# Designing a minibinder against sarcosine oxidase subunit gamma

The target is sarcosine oxidase subunit gamma from Jannaschia helgolandensis.

Target sequence: MSDISITVRPPVGMITLRGDMTALGKATKKVAACALPPMRMSTASDTGRLMWMSPDELMLVCDHSDADRLVADMTQVLGTAFTTVINVSDARQIFDIKGIDTENLLSKLMPVNFDTFAETEVRRTRMAQIPAAIWREGDRWRVMCFRSVALYAEDVLRNAMPVGA

Starting binder sequence: SNEAEELFKKFLEENFSEEFLKTYPISIKYALEFIEKHPKKAKFIIEYYPKVAKKFNLSSEELLETILDVMMEISEEEFKKLIKEEN

Structure prediction before any mutation:
């Protein structure tokens, strides 16, 4: 009788952008109407949510059907800058986790302080042995990892669930 | 320079072009600073994550991103957990 549910999400649109943040931010603002987010935060528009992943990396989460067009448009804006813009929608796995005590489950696996986690915060960190990112989406937490470790990630999440009464 | 710095620079040289590395204008600088300030921790991290990459078939780019993220974010508590996992 667990109050926590774990959903293996079908792919959403996910675009990695790497390079000089000033250049990346101009492209994301022009094409996706998302301002460059502050460190460890995100910004949003009708097109999607732009997440700060590292000092050199942004991730745009969007509708899956928009991803290739957005890549093409942002690549055009960036021109010859030393940047990469890649549709990674099929190279990542997202898990949605929701329910009472979800933060207790996740704190067993990730070194994240959920008590102070802001609504627009994004953390790239470790979940058990693998890299993962975590953020809030409405009433649920989203964990993203490389597709190559998705089966391990799912096992780790499900094994951390409370044993039923 | 130290042994961890030599290992990290060798990893970069063996796996990535100079043009590719130009897309990391800040993160590699932070990693080199971490290596200078914490050479023993850095050596452990640089030796540990290739084992994880082999276990999970991570690409060289995924391994690089993992090492860079860990060096930027790892707390003392998390590092102690990492040591326990290796042992």

Nothing here rests on measurement: every structure and every effect on binding is predicted.

## Round 1: I26K

After I26K, the binder likely binds tighter than the starting design. In this binder loop, isoleucine and lysine both rest against target P55 and hydrogen-bond through the backbone to target D56. Nearby, binder F20 now meets target R18, and binder T23 trades packing against R18 for a hydrogen bond. Lysine forms no salt bridge, so its own contacts do not explain the gain. This variant becomes the template, the best design so far, on which the next change is made.

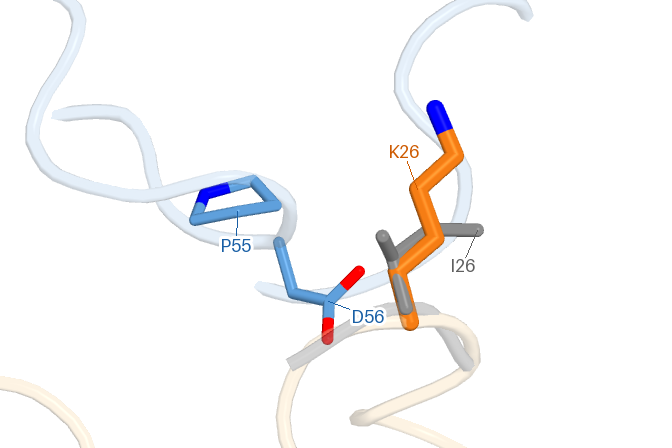
I26K beside target P55 and D56, with the old side chain in gray, the new one in orange and target residues in blue. In every panel, a dashed line is a polar contact in that particular model; some don't hold up in repeat predictions, and the text doesn't count them.

## Round 2: K55I

Following K55I, predicted binding is greatly reduced. In binder helix 4, K55 hydrogen-bonds to target Q129, which an isoleucine side chain cannot do. That loss is a plausible cause, but the variant cannot be placed reliably on the target, so its contacts are unknown. The template keeps K55.

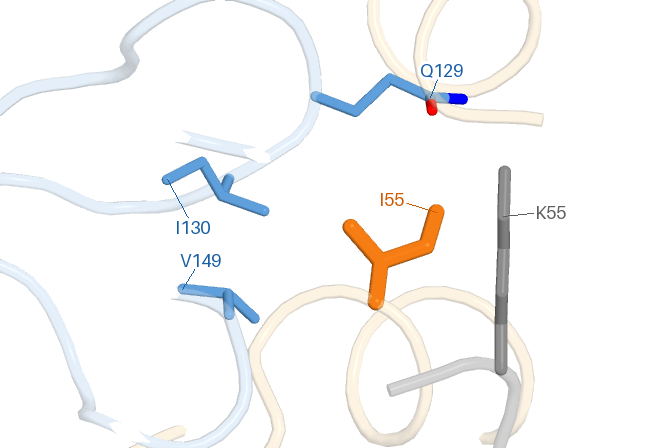
K55I laid onto the earlier design's pose, near target Q129, I130 and V149.

## Round 3: Y30K

Y30K, when placed in the template, shifts predicted binding sharply for the worse. Both side chains reach target P55 from binder helix 3, but a flexible lysine probably replaces the broad aromatic surface poorly. Binder T23 also loses its hydrogen bonds to target R18 and G19, and new contacts with target S148 and F146 apparently do not compensate. Y30 stays.

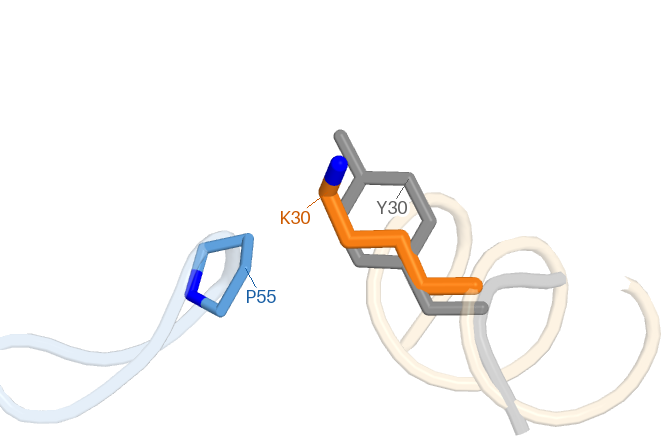
Y30K next to target P55.

## Round 4: K10E

The modeled complex suggests that K10E leaves binding about the same as the template's. Neither residue makes a lasting contact with the target from this position in binder helix 1, which probably explains why even a charge reversal matters little. The change is not carried forward.

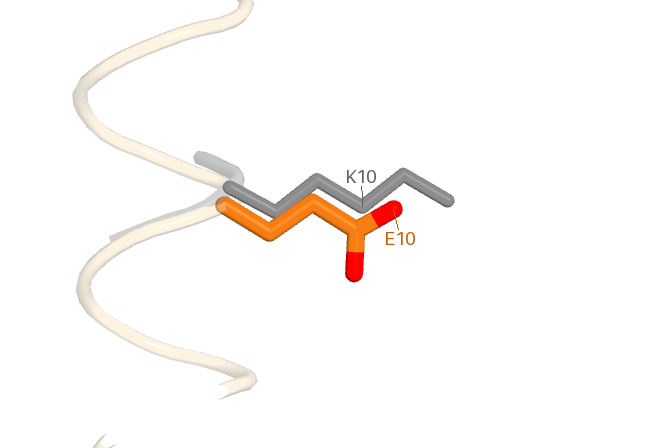
K10E, with no target residue close enough to be drawn.

## Round 5: S27W

In our computational screen, S27W is predicted to weaken binding. In binder helix 3, S27 hydrogen-bonds to target D56 through both backbone and side chain. Tryptophan keeps only the backbone bond and spreads over target S54, P55 and R124, while binder T23 loses its hold on target G19 and T83. A small hydroxyl paired with the carboxylate seems more useful than added bulk. The template retains S27.

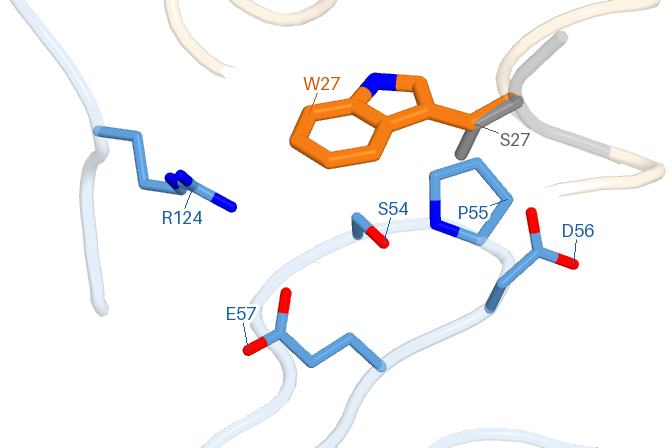
S27W among target S54, P55, D56, E57 and R124.

## Round 6: M72F

Our calculations indicate that M72F favors complex formation. From binder helix 5, methionine lies against target W52 and P55. Phenylalanine preserves these contacts and also reaches target M39, while elsewhere binder T23 picks up target F82. A rigid aromatic ring plausibly covers the hydrophobic patch around W52 more fully than a thin, flexible chain. M72F joins I26K in the template.

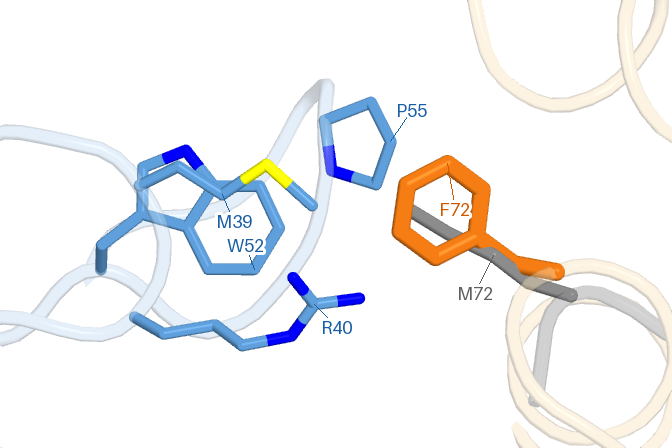
M72F with target M39, R40, W52 and P55.

## Round 7: E62I

After E62I, the binder is expected to bind more tightly. Position 62, in binder helix 5, contacts target F146 before and after, but a hydrocarbon side chain probably suits that ring better than a carboxylate, which is costly to shield from water.

Other contacts rearrange too: target R126 switches its salt bridge from binder E85 to E73, binder P25 gains target D20, and binder T66 leaves target P131. The template now carries I26K/E62I/M72F.

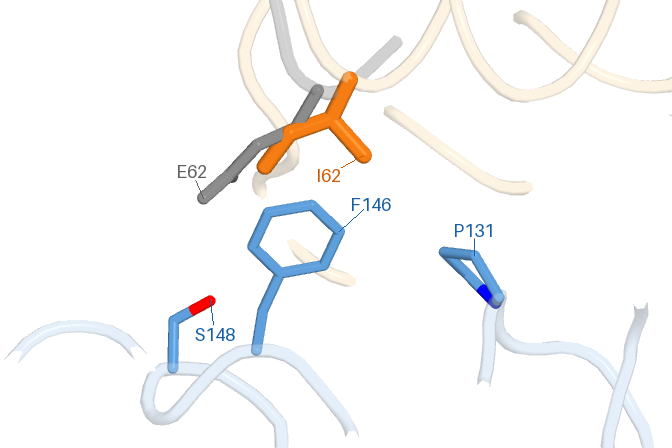
E62I near target P131, F146 and S148.

## Round 8: P25Y

Following P25Y, modeled binding falls steeply. In the binder loop, P25 fits against target G19, D20 and D56. Tyrosine gives up that packing for a backbone hydrogen bond to D56, and binder T23 loses its hydrogen bond to target R18. Proline's compact ring may both fit the surface and hold the loop in shape. P25 is retained.

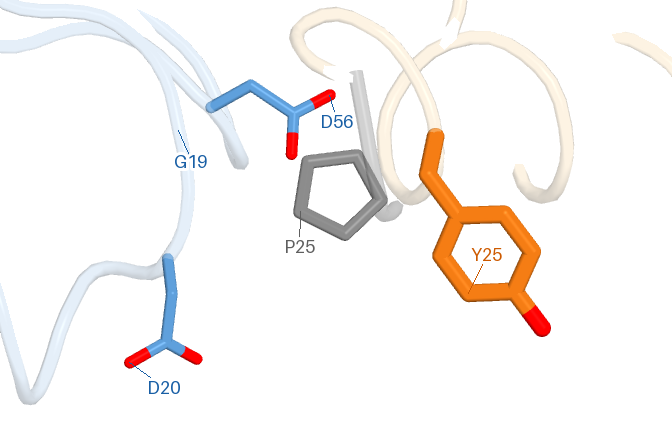
P25Y beside target G19, D20 and D56.

## Round 9: T23K

Placed in the template, T23K causes a large unfavorable shift in computed binding. At the end of binder helix 2, T23 hydrogen-bonds to target R18, pairs backbone to backbone with target G19 and touches target T83. Lysine contacts only R18, through packing and a backbone hydrogen bond. Its length probably disrupts the close fit, and a positive charge beside arginine may add to the cost. The change is discarded.

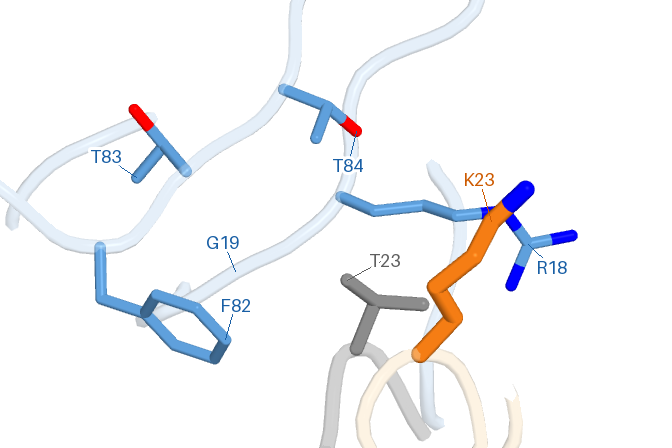
T23K with target R18, G19, F82, T83 and T84.

## Round 10: K55I

The modeled complex suggests that K55I, now tried on the updated template, greatly loosens binding. Isoleucine loses the hydrogen bond to target Q129 and finds no stable contact in its place. New contacts elsewhere, including binder E76 with target R40 and binder F79 with target W52, do not rescue it. Together with round 2, this suggests that a long, polar side chain matters here. K55 stays.

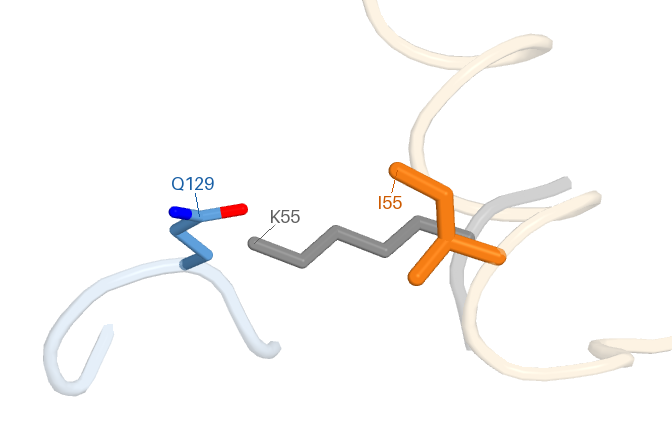
K55I near target Q129.

## Round 11: F20Y

In our screen, F20Y is predicted to leave binding essentially unchanged. Either ring, in binder helix 2, lies against target R18, and tyrosine adds a hydrogen bond to it. That bond may merely replace one made with water, so an extra contact need not bring a net gain. The template keeps F20.

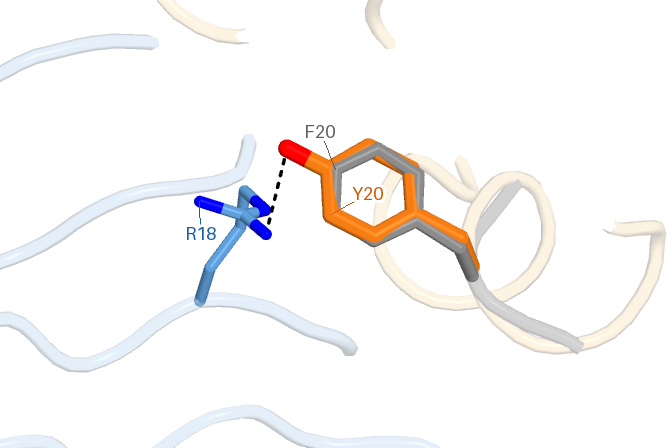
F20Y next to target R18.

## Round 12: F56M

Our calculations indicate that F56M disfavors complex formation. From binder helix 4, F56 nestles among target Q129, I130, V149 and Y152, whereas methionine touches only Y152. The ring's breadth appears necessary to span this largely hydrophobic patch. More distant contacts also lapse, including binder E78 with target P111. F56 remains.

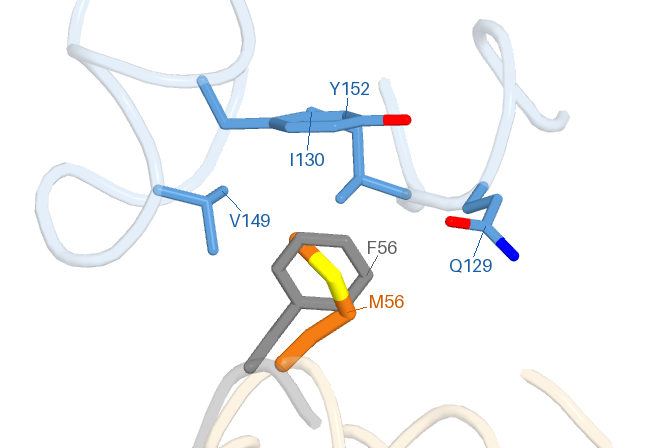
F56M among target Q129, I130, V149 and Y152.

## Round 13: Y48L

After Y48L, the binder is predicted to bind more loosely. Y48, in binder helix 4, only grazes target Q129, and leucine has no persistent target contact, so direct contacts explain little. Binder E73 loses its salt bridge to target R40, which pairs with binder E76 instead, and binder E78 loses target P111 and R126. Tyrosine may therefore help position the binder's helices. The change is not kept.

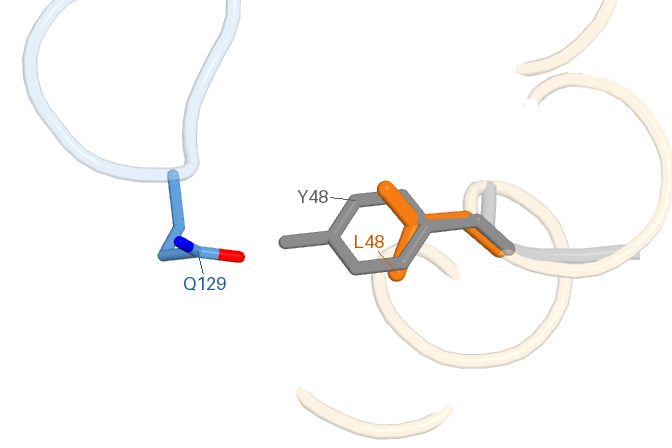
Y48L near target Q129.

## Round 14: E78Y

Following E78Y, computed binding is much weaker. In binder helix 6, E78 sits against target P111 and forms a salt bridge with target R126. Tyrosine keeps neither interaction and establishes no lasting new one. The negative charge probably helps secure this helix at an arginine-rich part of the target. The template retains E78.

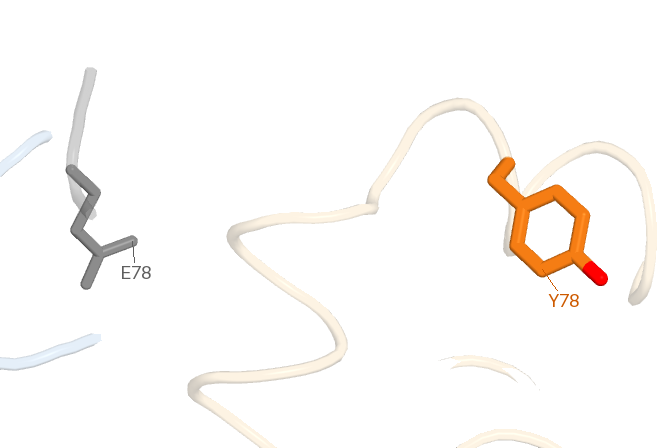
E78Y with the old binder laid onto the new pose, and no target residue close enough to be drawn.

## Round 15: K26L

K26L, when placed in the template, leaves predicted binding about where it is. Like lysine, leucine touches target P55 and bonds through its backbone to target D56. Positive charge is thus an unlikely explanation for round 1. Of the residues tried, only isoleucine branches at the beta carbon, which may suit this loop less well. K26 stays.

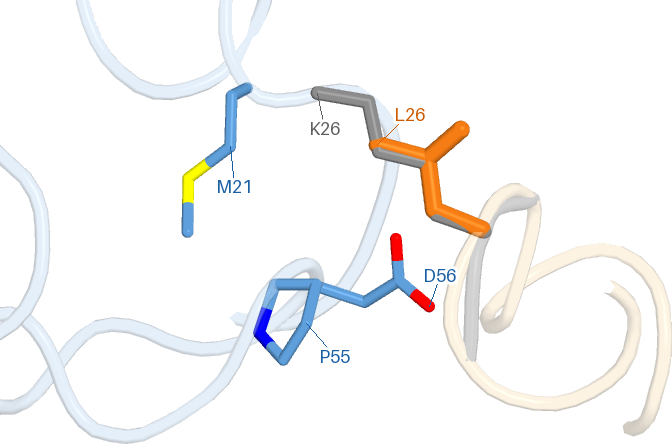
K26L beside target M21, P55 and D56.

## Round 16: T23Y

The modeled complex suggests that T23Y makes binding far looser than the template's. Tyrosine lies across target R18, F82, T83 and T84 but sacrifices threonine's hydrogen bonds to target R18 and G19. Binder E19, F20 and P25 also lose contacts, just as with T23K. Since charged and aromatic replacements both fare poorly, excess size and lost hydrogen bonding are the likely shared causes. T23 is kept.

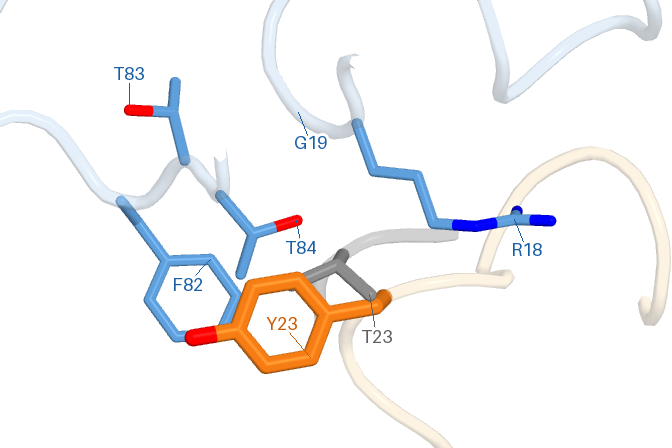
T23Y with target R18, G19, F82, T83 and T84.

## Round 17: F72L

Our calculations indicate that F72L strongly disfavors complex formation. Binder F72 covers target M39, W52 and P55, but the leucine variant yields no trustworthy arrangement from which to read contacts. Given round 6, hydrophobicity alone seems insufficient: leucine may lack both methionine's reach and phenylalanine's flat face. The template keeps F72.

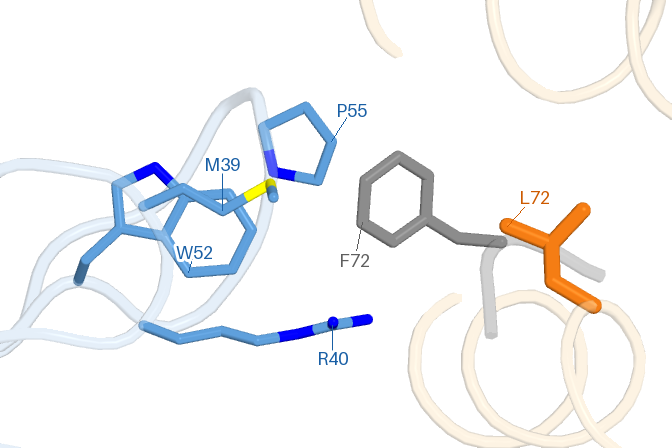
F72L laid onto the earlier design's pose, near target M39, R40, W52 and P55.

## What the target wants from a binder

The best design overall is I26K/E62I/M72F, reached in round 7. It is predicted to bind far better than the starting design, and its interface is modeled with confidence.

Final binder sequence: SNEAEELFKKFLEENFSEEFLKTYPKSIKYALEFIEKHPKKAKFIIEYYPKVAKKFNLSSEILLETILDVMFEISEEEFKKLIKEEN

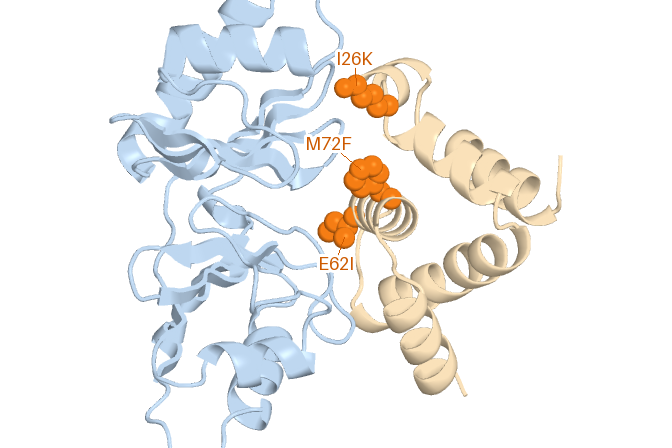
The whole final complex, with the target in pale blue, the binder in pale orange and the side chains changed by I26K/E62I/M72F as orange spheres.

Around target R18, G19 and D56, the predictions favor compact binder residues: threonine at 23 and serine at 27 for hydrogen bonding, and proline at 25 for close packing. Binder position 26 accepts lysine or leucine better than isoleucine, and position 20 accepts phenylalanine or tyrosine.

On the target's hydrophobic patches, they favor aromatic rings: binder Y30 against target P55, binder F56 against target I130, V149 and Y152, and binder F72 against target M39, W52 and P55. Facing target F146, binder position 62 does better with isoleucine than glutamate.

They also favor keeping binder K55 for target Q129, binder E78 for target R126, and binder Y48, whose role may be indirect. The changes to avoid, on these predictions, are adding bulk at binder positions 23, 25 or 27, removing the rings at 30, 48, 56 or 72, and replacing the charged side chains at 55 or 78 with more hydrophobic ones.